# Side-chain substitutions in a nanobody against a Pseudanabaena nucleotidyltransferase domain

A phenylalanine on a β-strand, flanked by leucine and isoleucine and ringed by polar side chains, marked this site on the nucleotidyltransferase domain-containing protein of Pseudanabaena cinerea. All structures here were predicted, and all outcomes computed from their interfaces rather than measured.

Target sequence: MESKVLLQRIKEIVYEIEPTAQIFLYGSRARANARPDSDWDILILVDGVVNPSRRDRLRHQIYEIEWETGEVICSIIRSRQEWNTPRFQQTPFSKSIEKEAILL

Starting nanobody: QVQLVETGGGLVQPGGSLRLSCTASGFDSSVSLLTWYRQAPGKQRELVAVIFAKTNNTNYTDSVRGRFTISRDNTKNMVYLQMNSLKPEDTAVYYCNVGSSSSWGQGTQVTVSS

Computed backbone of the complex, before any changes:
């Protein structure tokens, strides 16, 4: 599937559930050095508490895209409030996101 | 309580420019993600631009890339959105958001009309 179409589909599905979500592409696809079969690494920041039910609802929609397209989409779903704590901001992952991530 | 005040909106002709400002007060330090959203009549609020506070790395939605610039002033807790080459489809109420806030300000109206 064409990258632009896949990313647009991900945006539409997520925004249907979480209209104010911030969706970032990271990893090899964001660095433009991915192989054709590389995973799609997606970070989704949402407002408020991320409980298991909320996370599973988003992941279920993403799994539907994976089934339809054959692509592998690795999603991480985090609270925007938690992301902006000093503890989280000191992690290697947070630093990587701030360096390379692309807003969808 | 975080309070957000957006200013700088107005009426402008197509091709014109505006600079929006956002003042955030009542929040603790260490905000790492600052954002502008917009909401056109009858549409959902949509992301426009983000800036990562620690790196000043910026990102934009496709519809504004190359025309809008997000920036900030650390010394004054200010976030800006410079909007150039404005189009009628940019007409919306613009909102800022700081990372720790779940509430919205009143926004600032931008109207692009001939």
């Amino acid at each position: 599937m064409e990258s632009k179409v896949l990313l647009q589909r991900i945006k539409e599905i997520v925004y249907e559930i979480e209209p104010t979500a911030q969706i970032f592409l990271y990893g090899s696809r964001a660095r433009a050095n991915a192989r054709p079969d590389s995973d799609w690494d997606i970070l989704i920041l949402v407002d408020g508490v991320v409980n298991p039910s909320r996370r599973d609802r988003l992941r279920h929609q993403i799994y539907e895209i994976e089934w339809e397209t054959g692509e592998v989409i690795c999603s991480i779903i985090r609270s925007r409030q938690e992301w902006n704590t000093p503890r989280f901001q000191q992690t290697p992952f947070s630093k990587s996101i701030e360096k390379e991530a692309i807003l969808l | 309580q975080v309070q957000l005040v957006e200013t700088g909106g107005g009426l402008v002709q197509p091709g014109g420019s505006l600079r929006l400002s956002c003042t955030a007060s009542g929040f603790d330090s260490s905000v790492s993600l600052l954002t502008w959203y917009r909401q056109a009549p009858g549409k959902q609020r949509e992301l426009v631009a983000v800036i990562f506070a620690k790196t000043n790395n910026t990102n934009y939605t496709d519809s504004v890339r190359g025309r809008f610039t997000i920036s900030r002033d650390n010394t004054k807790n200010m976030v800006y959105l410079q909007m150039n080459s404005l189009k009628p489809e940019d007409t919306a109420v613009y909102y800022c958001n700081v990372g720790s806030s779940s509430s919205w300000g009143q926004g600032t109206q931008v109207t692009v009309s001939s």

Numbering is sequential along each chain, not an antibody scheme. In the starting model, the binder's CDR2 covered target Phe24, CDR1 and CDR3 met target Asn84, and the framework lay against target Thr20 and Gln22. Each variant was made from the parent sequence, meaning the best design so far, and compared with it.

## Ser30 to Thr

Binder Ser30, in CDR1, only grazed target Asn84 and Pro86. Threonine was predicted to be tolerated, with no real change, and the parent sequence was kept. It brushed target Asn84 and Gln89, probably too lightly for its extra methyl group to matter.

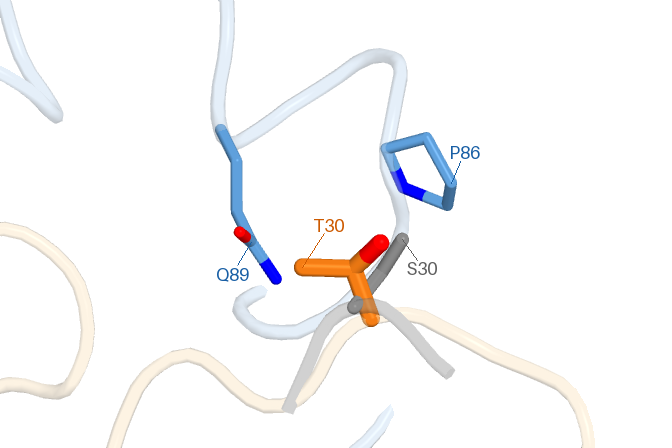
Ser30 to Thr, with the old side chain gray, the new one orange, and target Pro86 and Gln89 blue. Only one of the repeated predictions is pictured each time, with dashes for its possible hydrogen bonds; a bond that most other predictions lack is treated as absent in the text.

## Gly99 to Arg

In CDR3, binder Gly99 hydrogen-bonded through its backbone to target Asn84. The arginine variant underperformed badly in silico and was dropped. It could not be placed reliably on the target, perhaps because so long a side chain lacked room.

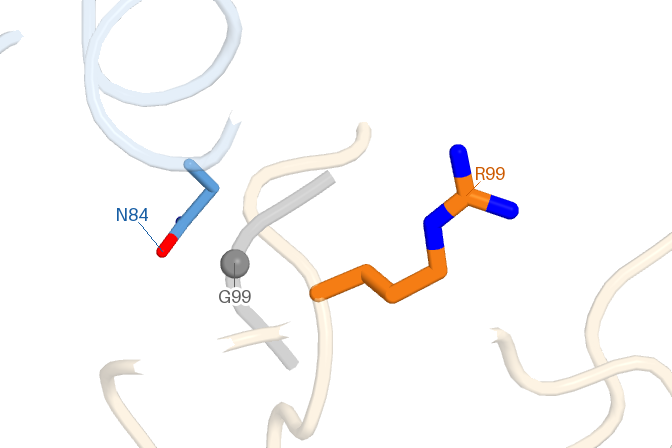
Gly99 to Arg, beside target Asn84.

## Lys54 to Arg

Binder Lys54, in CDR2, made only glancing contact with target Gln89 and Glu98. Predicted binding was stronger with arginine, and this variant became the parent sequence. Arg54 rested against both residues and hydrogen-bonded to the Gln89 backbone, although binder Val50 lost contact with target Leu103. Arginine's flat guanidinium group offers more surface and more hydrogen-bond donors than lysine's amine, which may explain the gain.

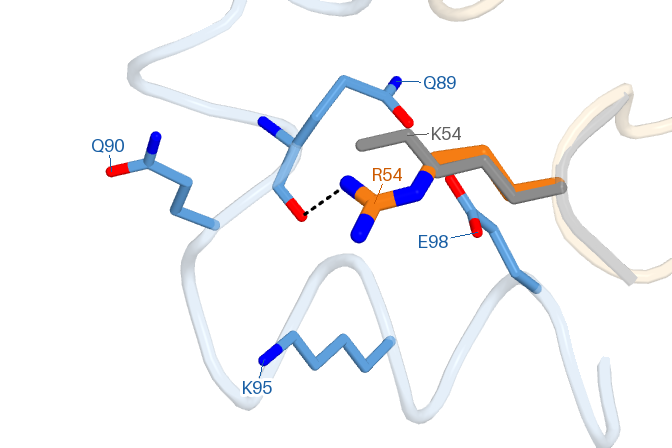
Lys54 to Arg, with target Gln89, Gln90, Lys95 and Glu98.

## Arg54 to Asp

Aspartate replaced binder Arg54, which lay against target Gln89 and Glu98. The substitution was predicted to be severely damaging. No dependable complex emerged, but a short acid would plausibly fail to reach Gln89 and be repelled by Glu98.

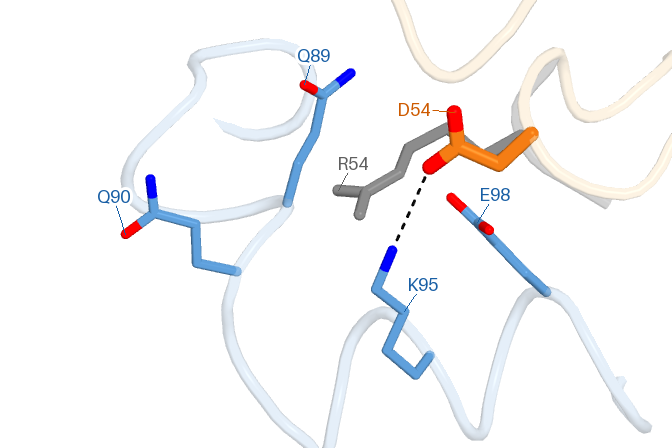
Arg54 to Asp, with target Gln89, Gln90, Lys95 and Glu98.

## Arg54 to Ser

The same arginine, with its bond to the target Gln89 backbone, was exchanged for small, neutral serine. Predicted binding was far weaker, so Arg54 stayed. The binding geometry was again uncertain, suggesting that losing arginine's reach and charge was costly even without an added acid.

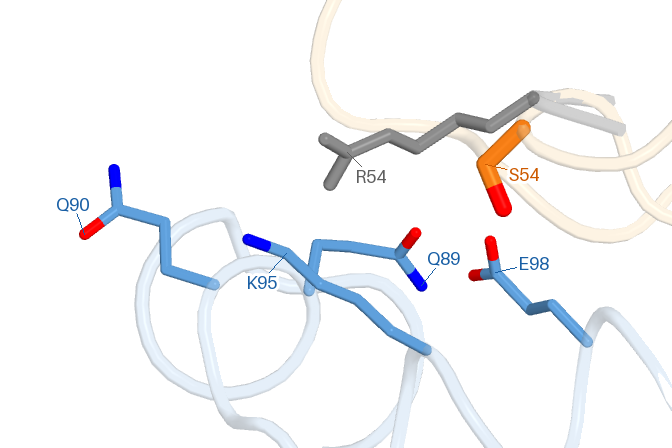
Arg54 to Ser, laid onto the parent's pose, with target Gln89, Gln90, Lys95 and Glu98.

## Phe52 to Ile

Binder Phe52, in CDR2, nestled against target Phe24, Ile97 and Glu98. With isoleucine there, the variant greatly underperformed in silico. It found no convincing orientation. Isoleucine is hydrophobic too, but its branched shape probably could not replace a flat ring.

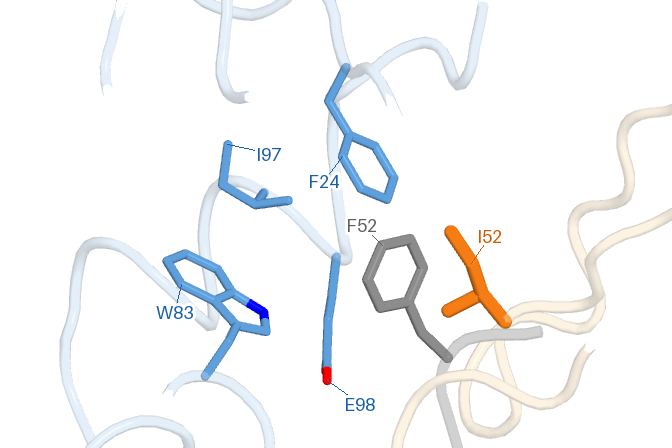
Phe52 to Ile, with target Phe24, Trp83, Ile97 and Glu98.

## Phe52 to Asn

Asparagine put a polar amide where binder Phe52 met target Phe24 and Ile97. This was predicted to be highly damaging. The model gave no trustworthy contacts, though a small polar group would be expected to cover this hydrophobic patch poorly.

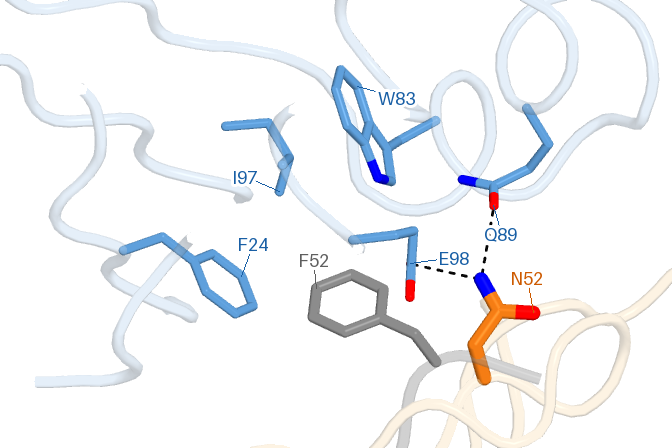
Phe52 to Asn, with target Phe24, Trp83, Gln89, Ile97 and Glu98.

## Ser32 to Ala

In the current parent's model, binder Ser32 of CDR1 only skimmed target Asn84. Removing its hydroxyl made predicted binding much weaker, and the complex could not be modelled with confidence. So light a contact does not explain the loss, although Ser32 had hydrogen-bonded to target Asn84 and Gln89 in the starting design.

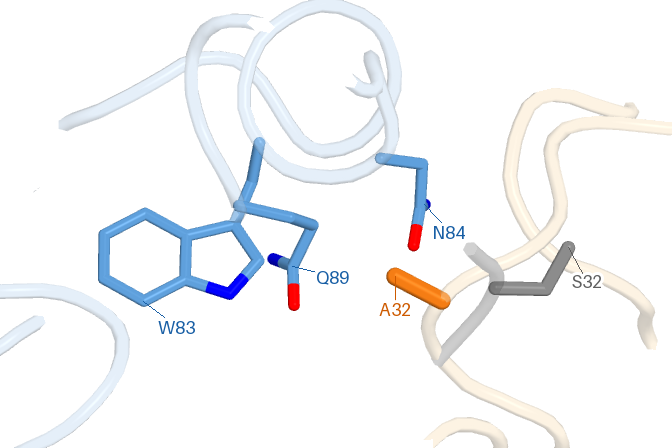
Ser32 to Ala, with target Trp83, Asn84 and Gln89.

## Thr35 to Tyr

Binder Thr35, in CDR1, formed a hydrogen bond with target Gln22. The tyrosine variant underperformed in silico. Its ring leaned on target Arg80 instead, while binder Tyr37 lost a bond to Arg80 and binder Phe52 lost contact with target Ile97. The bulk apparently disturbed its neighbours, outweighing a restored backbone bond from binder Gly99 to target Asn84.

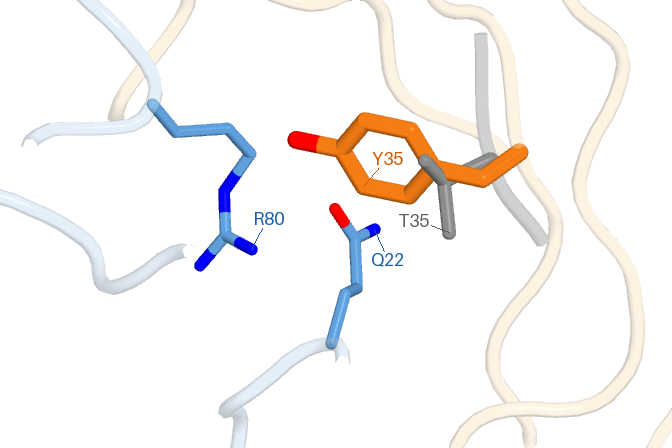
Thr35 to Tyr, with target Gln22 and Arg80.

## Phe52 to Leu

Leucine took the place of binder Phe52 against target Phe24, Ile97 and Glu98. Predicted binding fell steeply, and no reliable arrangement was found. Together with isoleucine and asparagine, this suggested that the patch needed the ring's size and shape as well as its hydrophobicity.

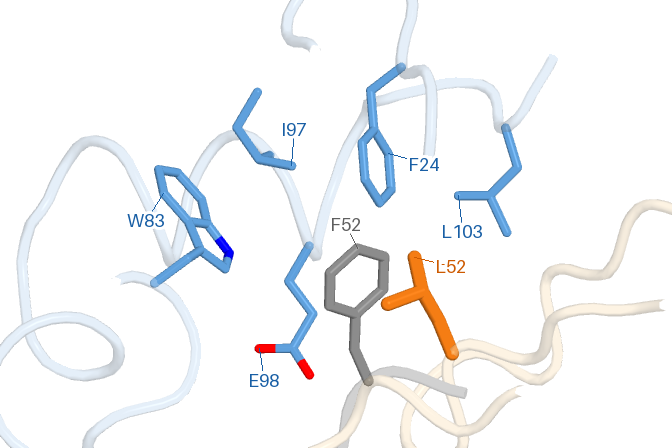
Phe52 to Leu, with target Phe24, Trp83, Ile97, Glu98 and Leu103.

## Asn57 to Glu

Binder Asn57, in CDR2, hydrogen-bonded to the backbone of target Glu98. Glutamate was predicted to be very damaging and left the nanobody's placement unresolved. A carboxylate cannot donate a hydrogen bond to a backbone carbonyl as an amide can, and it may also have been repelled by Glu98.

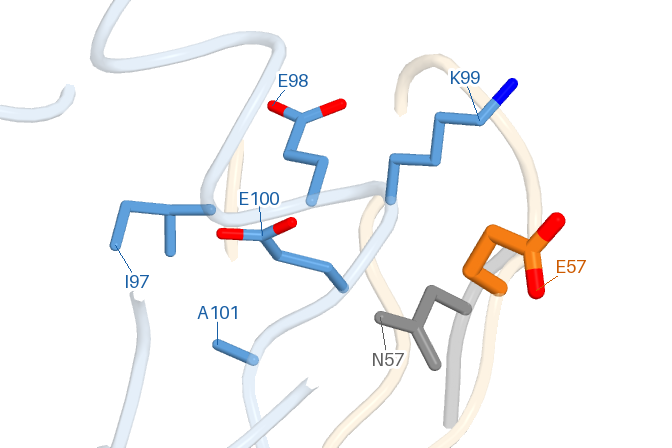
Asn57 to Glu, with target Ile97, Glu98, Lys99, Glu100 and Ala101.

## Gly99 to Ser

In the parent sequence, which still carried only Lys54 to Arg, binder Gly99 sat loosely beside target Arg80, Gln81 and Asn84. The serine variant outperformed it in silico and was carried forward.

Ser99 fitted against target Asn84 and hydrogen-bonded to it, probably filling a small polar gap. Elsewhere, binder Tyr37 gained a bond to target Gln22, and binder Val50 regained target Leu103. Bonds from binder Leu33 to target Asn84 and from binder Asn59 to target Ala101 were lost.

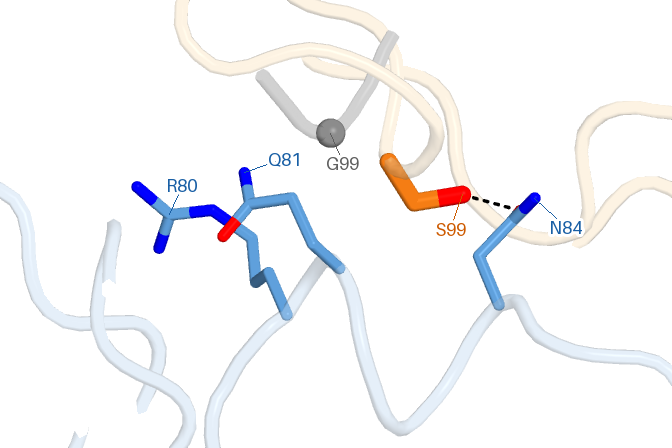
Gly99 to Ser, with target Arg80, Gln81 and Asn84.

## Ser32 to Tyr

Binder Ser32 now bonded to target Asn84 through both backbone and side chain, and touched target Gln89. Tyrosine made predicted binding far weaker. It lay against target Asn84, Pro86 and Gln89 but kept only the backbone bond, while binder Arg54 lost a bond to Gln89 and its packing against target Glu98. New bonds from binder Asn59 and Asn97 apparently could not compensate.

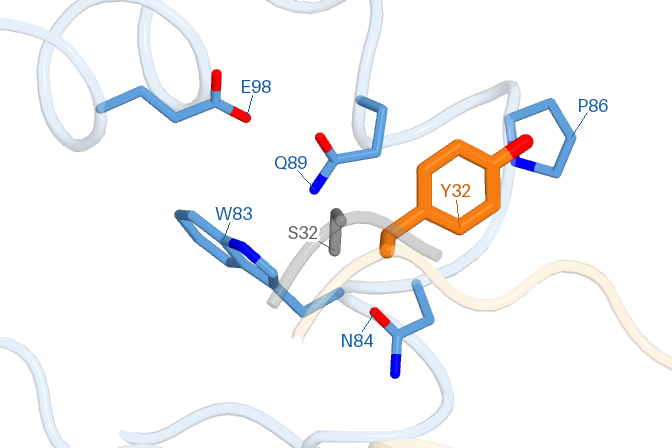
Ser32 to Tyr, with target Trp83, Asn84, Pro86, Gln89 and Glu98.

## Ser100 to Asn

Binder Ser100, in CDR3, had marginal contact with target Gln81 and Asn84. The asparagine variant underperformed by a wide margin in silico. Asn100 merely grazed Asn84, which explains little. The cost may have been indirect: binder Arg54 loosened its hold on target Gln89 and Glu98, even as binder Asn59 regained its bond to target Ala101.

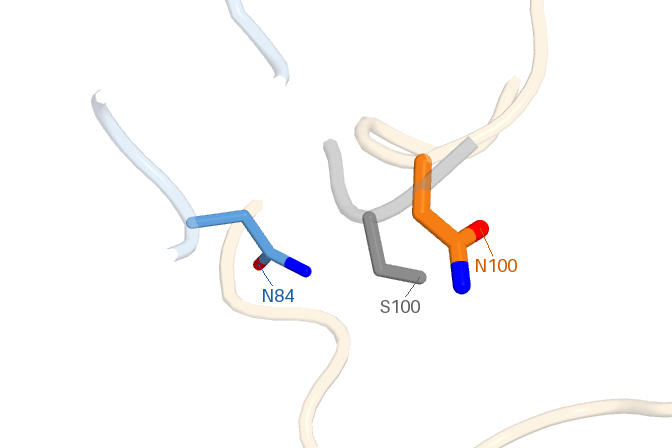
Ser100 to Asn, beside target Asn84.

## Ser102 to Thr

Further along CDR3, binder Ser102 scarcely reached target Asp47 and Gln81. Threonine was predicted to be advantageous and joined Arg54 and Ser99 in the parent sequence. It settled against both target residues, and the backbone of binder Ser99 gained a hydrogen bond to Gln81. The added methyl group likely tightened the fit while preserving a hydroxyl suited to polar surroundings.

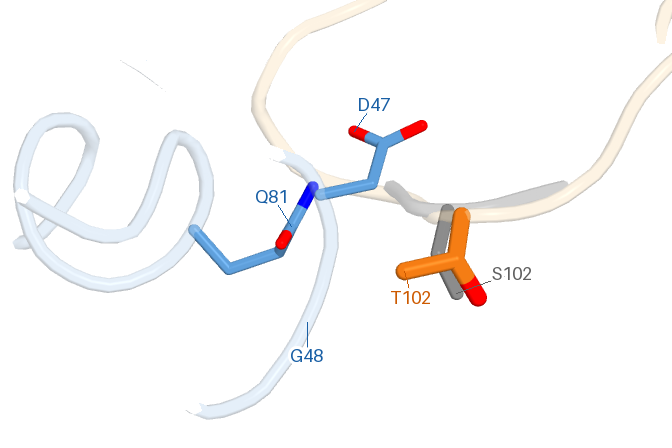
Ser102 to Thr, with target Asp47, Gly48 and Gln81.

## Ser32 to Tyr, revisited

In the new parent sequence, binder Ser32 still bonded to target Asn84 and touched target Gln89. Tyrosine was again predicted to be severely damaging. The side-chain bond to Asn84 disappeared, and this time binder Arg54 lost contact with target Lys95. Taken with alanine, this pointed to a need for a hydroxyl close to the backbone.

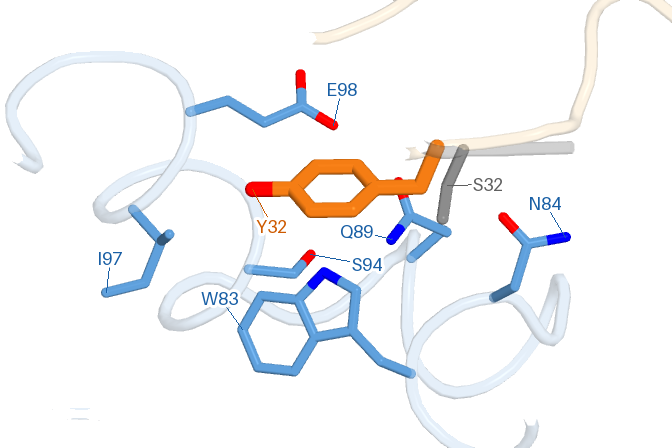
Ser32 to Tyr, with target Trp83, Asn84, Gln89, Ser94, Ile97 and Glu98.

## Ser99 to Gly

This reversion removed the side chain of binder Ser99, a residue bonded to target Gln81 and Asn84. Computed binding became much weaker. Glycine made only a backbone bond to Asn84, binder Ser30 switched from Asn84 to target Gln89, and binder Arg54 traded contacts with target Gln89 and Lys95 for a bond to target Ser94. Serine therefore seemed to steady the interface beyond its own loop.

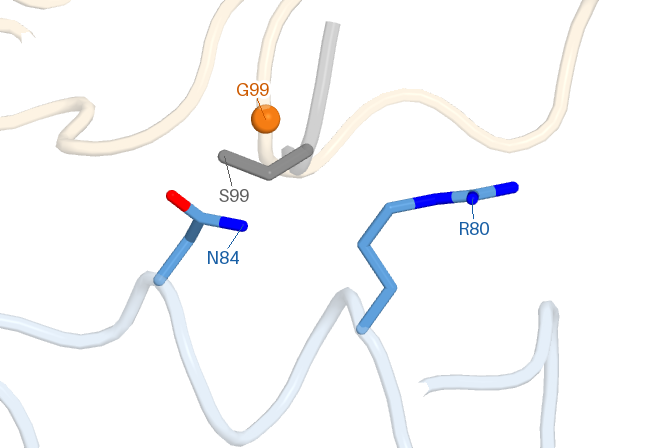
Ser99 to Gly, with target Arg80 and Asn84.

## Ser99 to Arg

Arginine was placed where binder Ser99 fitted against target Asn84. The variant heavily underperformed in silico, and serine was retained. As with the earlier arginine here, no credible complex formed in the model, consistent with space for only a small side chain.

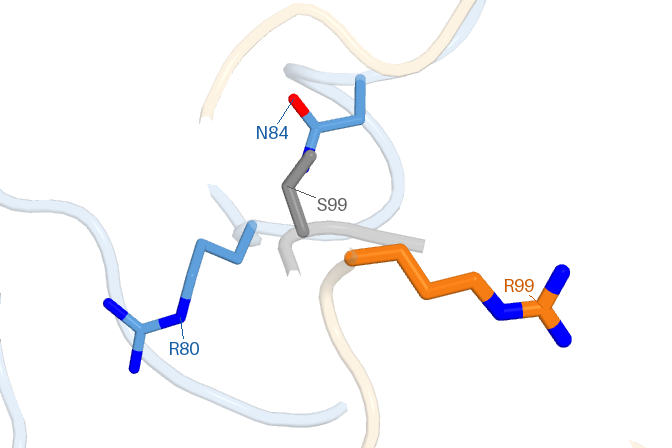
Ser99 to Arg, with target Arg80 and Asn84.

## Arg54 to Thr

By now, binder Arg54 hydrogen-bonded to target Gln89, formed a salt bridge with target Glu98 and lay against target Lys95 despite their like charges. Predicted binding was weaker with threonine, so arginine remained. Thr54 offered only a hydrogen bond to Glu98, which may have made the loss milder than with serine or aspartate, though those were tried in an earlier parent.

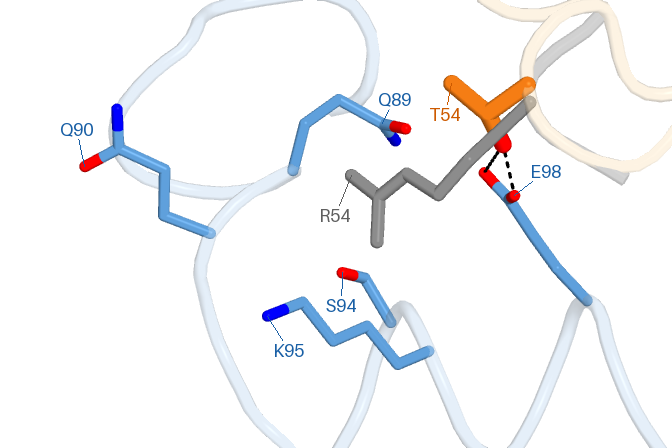
Arg54 to Thr, with target Gln89, Gln90, Ser94, Lys95 and Glu98.

## The final design

The best design combined Lys54 to Arg, Gly99 to Ser and Ser102 to Thr. It far outperformed the starting nanobody in silico, and its interface was predicted with confidence.

Final sequence: QVQLVETGGGLVQPGGSLRLSCTASGFDSSVSLLTWYRQAPGKQRELVAVIFARTNNTNYTDSVRGRFTISRDNTKNMVYLQMNSLKPEDTAVYYCNVSSSTSWGQGTQVTVSS

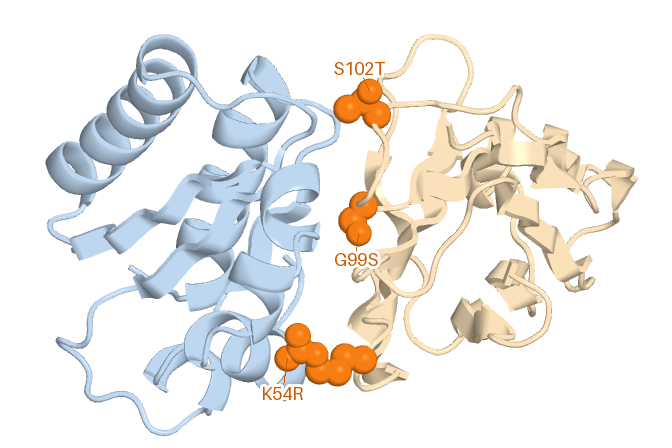
The final complex, with the target pale blue, the binder pale orange and the substituted side chains as orange spheres.

## What this target wants from a binder

In CDR2, the predictions favored phenylalanine at binder position 52, over target Phe24 and Ile97, and arginine at 54, spanning target Gln89 and Glu98. At 57 they favored asparagine, bonded to the target backbone.

Around target Asn84, they favored small hydroxyl side chains, with serine at binder positions 32 and 99. Threonine suited binder position 102, against target Asp47 and Gln81, and position 35, facing target Gln22. Binder Tyr37, Leu47 and Val50 extended the modelled interface across target Thr20, Gln22 and Leu103, but were never varied.

The predictions disfavored smaller, nonaromatic residues at binder position 52, short side chains at 54, and acids at 54 or 57. They also disfavored bulk at 32, 35 or 99, removal of the hydroxyl at 32 or 99, and asparagine at 100. Overall, they favored modest enlargements where a binder residue fell just short of the target's polar rim.